Q: What chemical problem does this site pose for an antibody?

A: The target, a GNAT family acetyltransferase from Actinoplanes, presents hydrophobic strands bordered by polar and charged loops. A binder has to cover the greasy patch while accommodating its rim.

Q: The target sequence is: MDQGGVLHIAYRGSEAVGFTVVVGAELVYLAVDPHSWGSGVGSALLAHVDAEARVAGFSELELWVIAGNERAIAVYERAGWTRTSNVKNGERRLVRQLTDD

The starting Fv is: VH: DVQLQESGPSLVKPSQTLSLTCSVTGDSISRNVWSWIRKFPGNRLEYMGFVVNPGGKLYNPSLKSRISITRDTSKNQYYLDLNSVTTEDTATYYCANQRYYYWGQGTLVTVSA VL: DIVLTQSPATLSVTPGNSVSLSCRASQSVEIYLHWYQQKSHESPRLLIKYTSILMSGIPSRFSGSGSGTDFTLSINSVETEDFGMYFCQQVFGLNPTFGGGTKLEIK

This is the structural model for those sequences.
Amino acid sequence: MDQGGVLHIAYRGSEAVGFTVVVGAELVYLAVDPHSWGSGVGSALLAHVDAEARVAGFSELELWVIAGNERAIAVYERAGWTRTSNVKNGERRLVRQLTDD
Amino acid sequence: DVQLQESGPSLVKPSQTLSLTCSVTGDSISRNVWSWIRKFPGNRLEYMGFVVNPGGKLYNPSLKSRISITRDTSKNQYYLDLNSVTTEDTATYYCANQRYYYWGQGTLVTVSA
Amino acid sequence: DIVLTQSPATLSVTPGNSVSLSCRASQSVEIYLHWYQQKSHESPRLLIKYTSILMSGIPSRFSGSGSGTDFTLSINSVETEDFGMYFCQQVFGLNPTFGGGTKLEIK
């Protein structure tokens, strides 16, 4: 299995409005243009990450988020990510289980 | 222990393409996000863009028509090409990775006739 | 683009005194702001990530605060090795930008 990074860009016309970077089973970056917040770009990007990870054969994804960034954590939790007790260097590990029935 | 080292010509003529190499040791460039940043005379810094494996890239919109960032995983290197340079592209160019924890030493490129 | 304005442009201080460096953003960047130090002939060094998280190996006399549009880097009891350039960087959205820098110099 390729452990390389995968970039996915969300566009509005020719303008990039968000992206994800996934390395192996880790979501390393999620960015959304502030002008596009609340438009569903973030949730669409996360759904794409889930789909690509299932095709690649992963059963679980992980990410690290600033432990006090409740807005970002809420976004991930609404997308089905679960916070863990693991905090390192001010960041909390979240996990996404992909083995749904 | 990750190290990045820029290499390439120190002098480029106007209208030519500026081409730089970043050689990476201590990590595989097939992992993480690899970027270029430049520092102009007068200390202004500009983020240029990044590349990931297998070739995804995202550029600063101000450079989009002139910039290309590519990589070669077999050499553990990634590259900057900046087309149609002018004297205003004179800068110190840095390669850098994920969250800018590892920066190269920087290489000064002068654009002059 | 999100413009970051650093002030003052130059700050002269006697070693042992404390200073504060300002970074103001043209729009909210929440907590997504980093601080770098760059000494002569060196690459930028990340001091503080995400407003207030001190990087490993950085002396505890450095601290960061703020949110939204107003951010401060504080250095308690400046030491001679602290002189140099300081840059803020926002990583909010898709296109990171840097402030113009503050030069910290000996008075």
């Amino acid at each position: 299995m390729d452990q390389g990074g995968v970039l996915h860009i969300a566009y509005r016309g020719s303008e990039a409005v968000g992206f994800t970077v996934v390395v192996g089973a880790e979501l390393v970056y999620l960015a959304v243009d502030p002008h596009s917040w609340g438009s569903g770009v973030g949730s669409a990007l996360l759904a794409h990450v889930d789909a690509e990870a299932r095709v690649a054969g992963f059963s679980e994804l992980e990410l690290w988020v600033i432990a006090g960034n409740e807005r970002a954590i809420a976004v991930y939790e609404r997308a089905g990510w679960t916070r863990t007790s693991n905090v390192k260097n001010g960041e909390r590990r979240l996990v996404r289980q992909l083995t749904d029935d | 222990d990750v190290q990045l080292q820029e290499s390439g010509p120190s002098l480029v003529k106007p209208s030519q393409t500026l081409s730089l190499t970043c050689s990476v040791t201590g990590d595989s460039i097939s992992r993480n996000v690899w970027s270029w940043i430049r520092k102009f005379p007068g200390n202004r810094l500009e983020y240029m863009g990044f590349v990931v494996n297998p070739g995804g890239k995202l550029y600063n919109p101000s450079l989009k028509s002139r910039i290309s960032i590519t990589r070669d995983t077999s050499k553990n290197q990634y590259y900057l090409d900046l087309n149609s340079v002018t004297t205003e592209d004179t800068a110190t160019y840095y390669c850098a990775n994920q969250r800018y924890y590892y920066w190269g030493q920087g290489t000064l490129v002068t654009v002059s006739a | 683009d999100i413009v970051l304005t650093q002030s003052p442009a130059t700050l002269s201080v006697t070693p042992g005194n404390s200073v504060s460096l300002s970074c103001r953003a043209s729009q909210s960047v929440e907590i997504y702001l980093h601080w770098y130090q760059q000494k002569s002939h060196e690459s930028p060094r990340l001091l503080i990530k995400y407003t207030s998280i001190l990087m490993s190996g950085i002396p505890s006399r450095f601290s960061g605060s703020g949110s939204g549009t107003d951010f401060t880097l504080s250095i308690n009891s400046v030491e001679t090795e602290d002189f140099g350039m300081y840059f803020c960087q926002q990583v909010f959205g898709l296109n990171p930008t840097f402030g113009g820098g503050t030069k910290l110099e000996i008075k």

How are changes judged?

A: Every structure and outcome is computed by a prediction model, with nothing measured in a lab. Each mutant is built on and compared with the incumbent, the best design so far. HC and LC mark the binder's heavy and light chains, each numbered sequentially.

Q: Is LC Y32N with LC L94K worth synthesizing for tighter binding?

A: No, it is predicted to bind worse. LC Tyr32 hydrogen-bonds to target Asn69 and Arg71, while the shorter Asn finds no lasting partner. LC Leu94 lies against target Ala16 through Phe19 and Ala31 through Asp33. Lys covers less of that patch but forms a salt bridge with Asp33, and HC Arg31 gains one with target Asp2. The new charge pairs apparently fail to repay the losses.

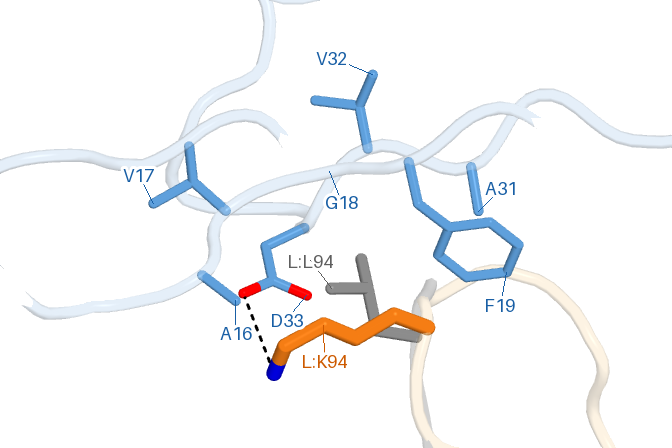
LC L94K beside target Phe19 and Asp33, with the old side chain gray, the new one orange and target residues blue. Throughout, dashed lines are the polar contacts of just the one model drawn; a bond that most other predictions lack is treated as absent in the text.

Q: Does binding get worse or better with HC N32S and LC E30K?

A: Far worse, the model predicts. HC Asn32 only grazes target Val23, but LC Glu30 rests against target Trp37 and pairs with Arg71. The mutant cannot be placed reliably, so repulsion between Lys and that arginine is only a plausible cause.

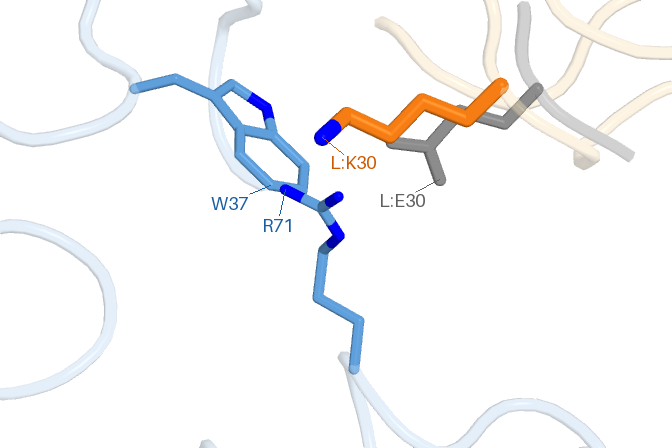
LC E30K with target Trp37 and Arg71.

Q: Tighter or looser after HC N53R and HC G56R?

A: Much looser, by prediction. HC Asn53 hydrogen-bonds to target Asp2 and touches Gly4, whereas Arg merely skims that segment. HC Arg56 reaches target Leu7 and bonds to its backbone, but HC Val52 loses its hold on Leu7. Two long cations may crowd this loop.

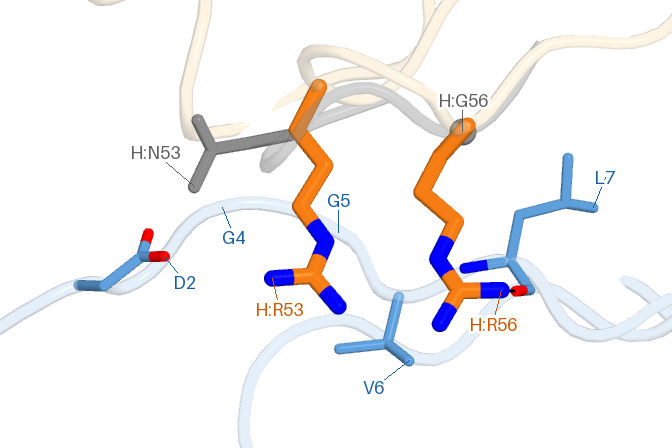
HC N53R and G56R with target Asp2, Gly4 and Leu7.

Q: Would HC R99L with LC I53S be worth making?

A: No, it is expected to bind far worse, and its placement is uncertain. In the incumbent, HC Arg99 has a backbone hydrogen bond with target Tyr29, and LC Ile53 sits against target Gly90. Small, polar Ser may give up useful packing, though neither change is isolated.

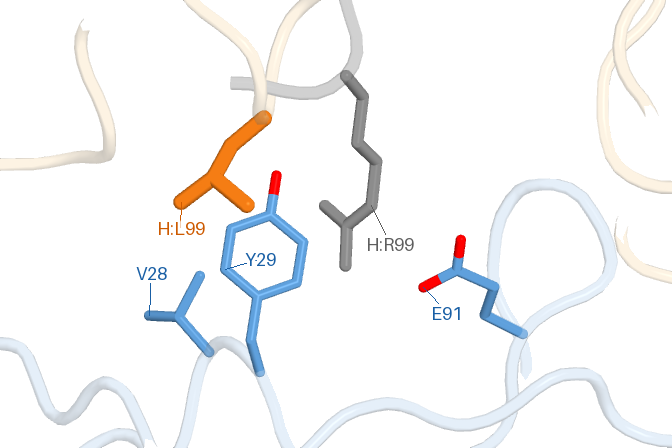
HC R99L, laid onto the incumbent's pose, with target Val28, Tyr29 and Glu91.

Q: Is binding worse or better with HC S30Q and LC Y32F?

A: Far worse in the model. HC Gln30 keeps serine's backbone hydrogen bond to target Gly5. Lacking the hydroxyl, LC Phe32 loses the bonds to target Asn69 and Arg71, and LC Glu30 stops packing against Arg71. Either those losses or the longer Gln could be responsible.

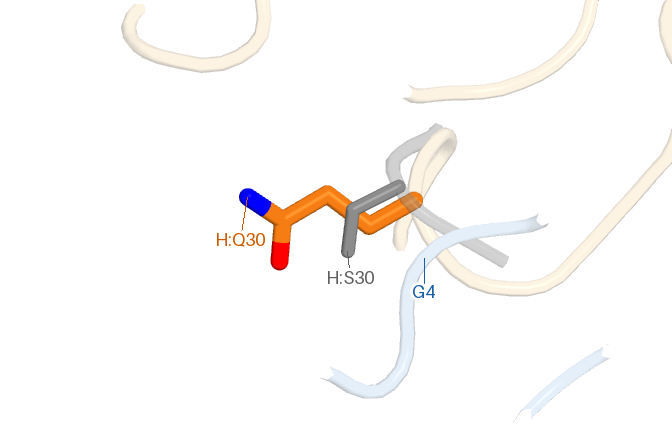
HC S30Q near target Gly4.

Q: Tighter or looser with HC V33L and LC Y32T?

A: Neither, really, as predicted, so the incumbent stays. HC Leu33 covers target Val21 and Tyr29 as Val does, though HC Phe50 slips off Val21. LC Thr32 drops tyrosine's hydrogen bonds, suggesting that they are dispensable or that Leu compensates.

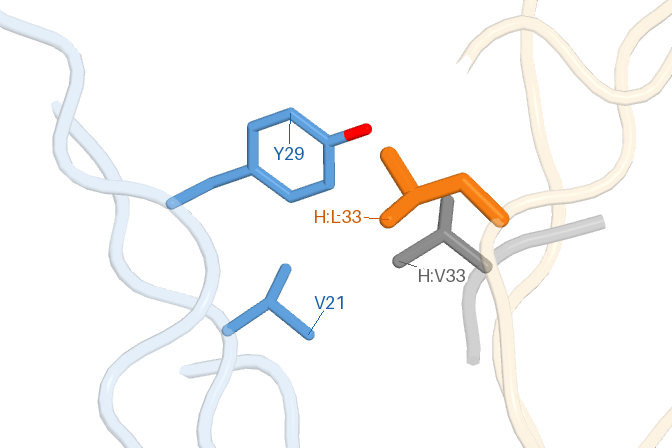
HC V33L with target Val21 and Tyr29.

Q: Does HC S30E with HC L58Y merit synthesis?

A: No, predicted binding is far worse. HC Glu30 loses the backbone bond to target Gly5, while HC Tyr58 meets target Phe19 as Leu does. Packing also disappears between HC Val52 and target Leu7, and between LC Glu30 and target Arg71. The larger side chains may unseat the antibody from the strand.

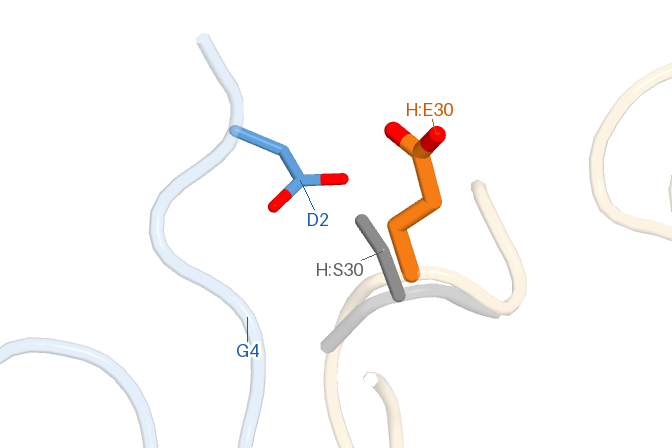
HC S30E near target Asp2 and Gly4.

Q: Do HC Q98Y and HC R99L make binding worse or better?

A: Most likely neither, the model says. HC Tyr98 leans on target Tyr29, which Gln hardly reaches, and HC Leu99 trades arginine's backbone bond for packing on that same residue. HC Phe50 loses target Val21. The gains and losses may cancel, and neither change is kept.

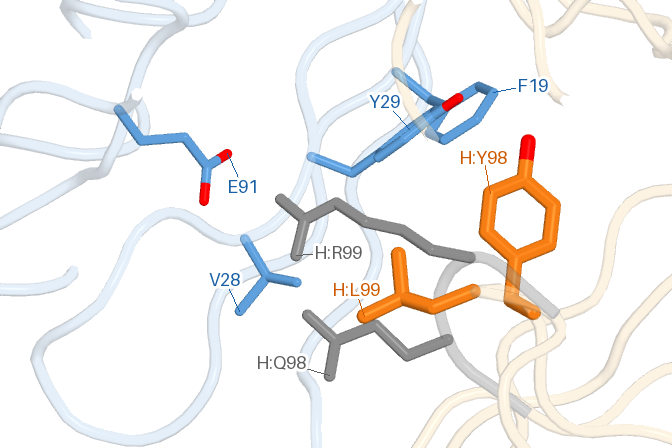
HC Q98Y and R99L with target Phe19, Val28, Tyr29 and Glu91.

Q: Tighter or looser after HC R31Y and LC G93E?

A: Neither, by prediction. HC Tyr31 settles against target Gly4 and Val23, where Arg makes only glancing contacts. LC Glu93, like Gly, just brushes target Pro34, and LC Ile31 loses target Ile66. Added contact on one side seems offset on the other.

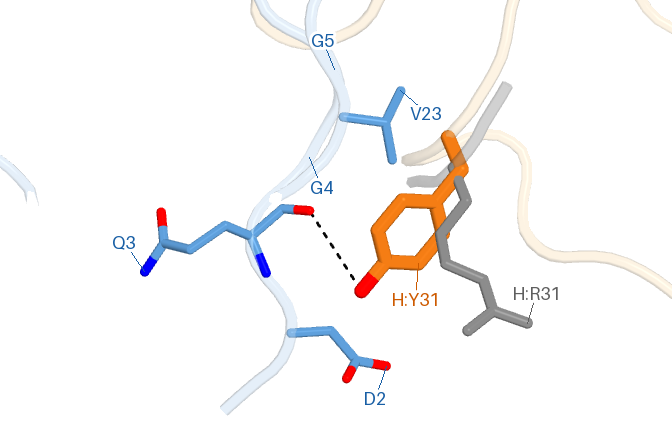
HC R31Y with target Gln3, Gly4 and Val23.

Q: Should I synthesize LC Y32F with LC S52K?

A: No, it is expected to bind worse. LC Phe32 again forfeits the hydrogen bonds to target Asn69 and Arg71, and LC Glu30 loses its packing on Arg71. LC position 52 has no stable contact as Ser or Lys. A new contact between HC Pro54 and target Val6 seems insufficient compensation.

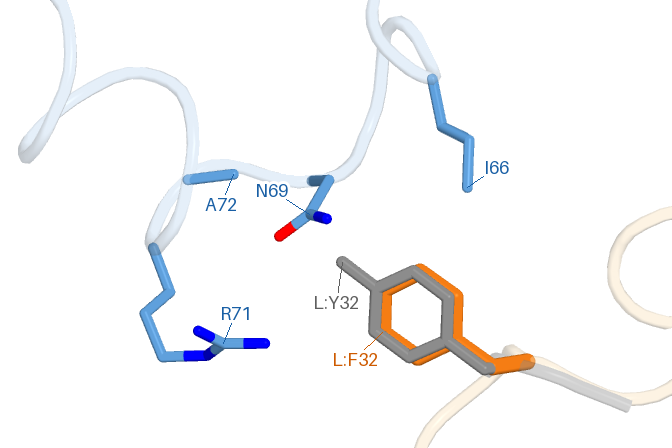
LC Y32F with target Ile66, Asn69 and Arg71.

Q: Worse or better with HC S30N and LC E30D?

A: Most likely neither; computed binding is about the same. HC Asn30 preserves the backbone bond to target Gly5. The shorter LC Asp30 gives up packing on target Trp37 and Arg71 but retains the salt bridge, while LC Ile31 gains target Asn69. Charge may matter more than length here.

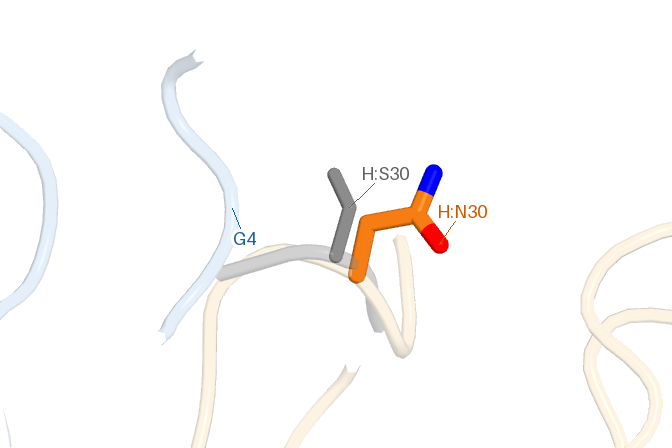
HC S30N near target Gly4.

Q: Tighter or looser after HC F50M and HC V52Y?

A: Far looser, the model predicts, with no dependable bound arrangement. In the incumbent, HC Phe50 covers target Leu7, Phe19 and Val21, and HC Val52 fits against target Gly5 and Leu7. Removing one ring and adding another nearby may spoil a close hydrophobic fit.

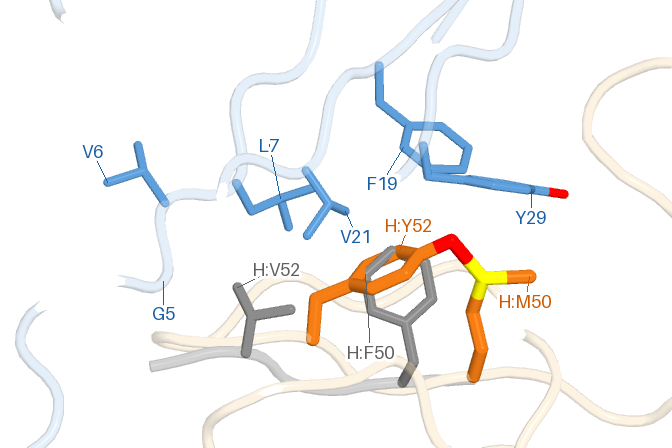
HC F50M and V52Y with target Gly5, Leu7, Phe19 and Val21.

Q: Is LC I53Y with LC G93I worth making?

A: No, expected binding is far worse. LC Ile53 lies against target Gly90, and LC Gly93 skirts target Ala31, Val32 and Pro34. Extra bulk might clash at either place, but the mutant's position is too uncertain to tell.

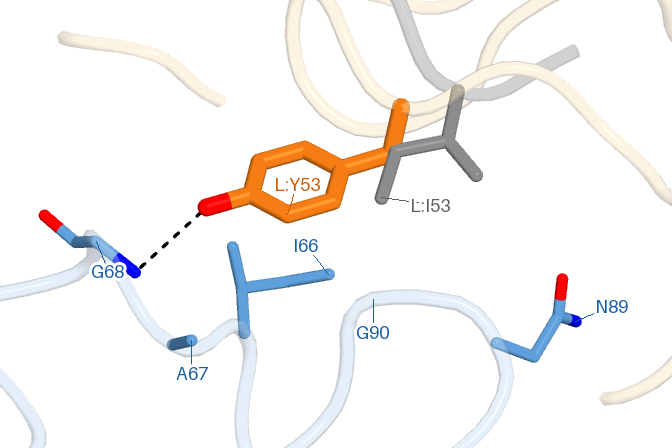
LC I53Y with target Ile66, Asn89 and Gly90.

Q: Does binding worsen or improve with HC V33L and LC E30S?

A: It worsens greatly in the prediction, and the antibody shifts. HC Leu33 retains target Val21 and Tyr29, with HC Phe50 again losing Val21. LC Ser30 abandons target Trp37 and the Arg71 salt bridge. Since HC V33L is tolerated in another pairing, the missing acid is the likelier cause.

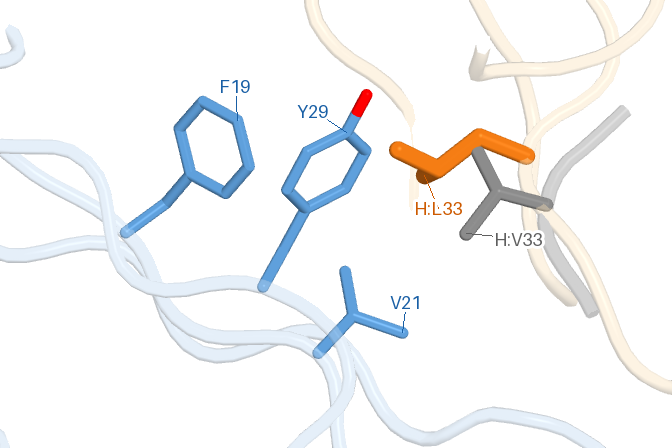
HC V33L with target Phe19, Val21 and Tyr29.

Q: Tighter or looser with HC V33I and HC Y100D?

A: Tighter, by prediction, and this mutant becomes the incumbent. HC Ile33 keeps valine's contacts with target Val21 and Tyr29, adding a carbon while preserving the branch near the backbone, which may fill the space better. HC position 100 has no persistent contact as Tyr or Asp. The contacts do not establish which change helps.

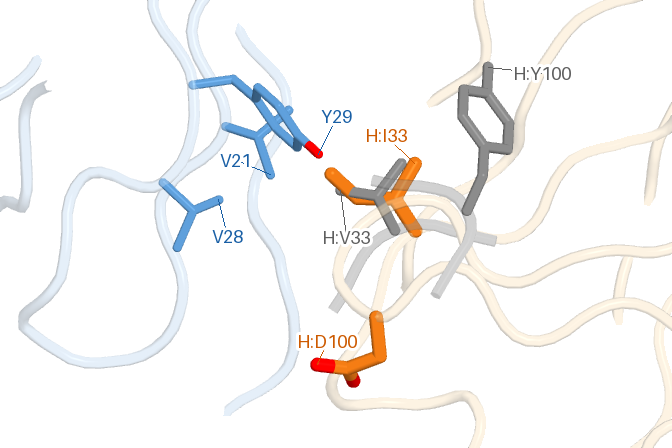
HC V33I and Y100D with target Val21, Val28 and Tyr29.

Q: Is adding HC K57S and LC Y32F worth a synthesis?

A: Yes, predicted binding is far better, and both changes are kept. HC Ser57, like Lys, only grazes target Leu7 and Ile9, and LC Phe32 loses the hydrogen bonds to target Asn69 and Arg71. Elsewhere, HC Arg31 gains packing on target Val23, and HC Val52 on target Val6 and Val21. HC Asn53 loses a backbone bond to target Gly5, and LC Glu30 its packing on target Arg71. The heavy chain may settle more snugly on the strands. Because LC Y32F also appears in losing mutants, the gain may depend on HC K57S or the new background.

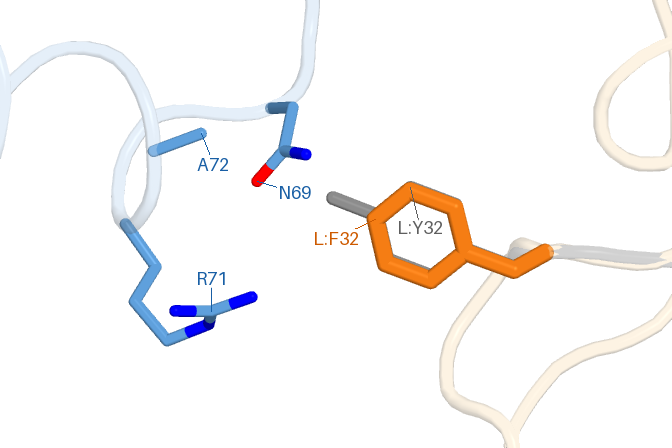
LC Y32F with target Asn69, Arg71 and Ala72.

Q: Which design comes out best overall?

A: The one carrying HC V33I, K57S and Y100D with LC Y32F. It is predicted to bind far better than the start, with a confidently modelled interface.

Its sequence is: VH: DVQLQESGPSLVKPSQTLSLTCSVTGDSISRNIWSWIRKFPGNRLEYMGFVVNPGGSLYNPSLKSRISITRDTSKNQYYLDLNSVTTEDTATYYCANQRDYYWGQGTLVTVSA VL: DIVLTQSPATLSVTPGNSVSLSCRASQSVEIFLHWYQQKSHESPRLLIKYTSILMSGIPSRFSGSGSGTDFTLSINSVETEDFGMYFCQQVFGLNPTFGGGTKLEIK

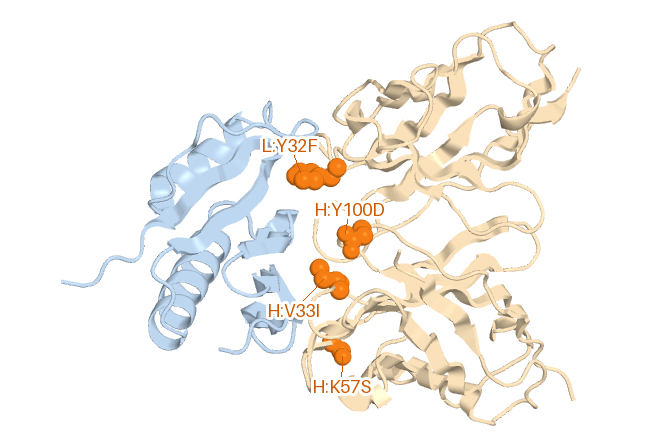
The final complex, with the target pale blue, the binder pale orange and side chains that differ from the start as orange spheres.

Q: What does this target want from a binder?

A: The predictions favor closely fitted hydrophobic side chains over the strands: HC Ile33, Phe50, Val52 and Leu58 across target Leu7, Phe19 and Val21, with LC Leu94 alongside. LC Phe92 covers target Pro34 and Trp37, while LC Ile31, Tyr50 and Ile53 gather around target Ile66.

At the rim, they favor an acid at LC position 30 for target Arg71, and Ser or Asn at HC position 30, whose backbone bonds to target Gly5. The best design also pairs HC Arg99 with target Glu26 and LC Lys49 with target Glu91, and does without a hydroxyl at LC position 32.

They disfavor removing the LC position 30 acid, crowding HC positions 52 to 58 with larger residues, putting Lys at LC position 94, and replacing LC Ile53 with Ser or Tyr. Since the changes come in pairs, each single-position preference remains an inference.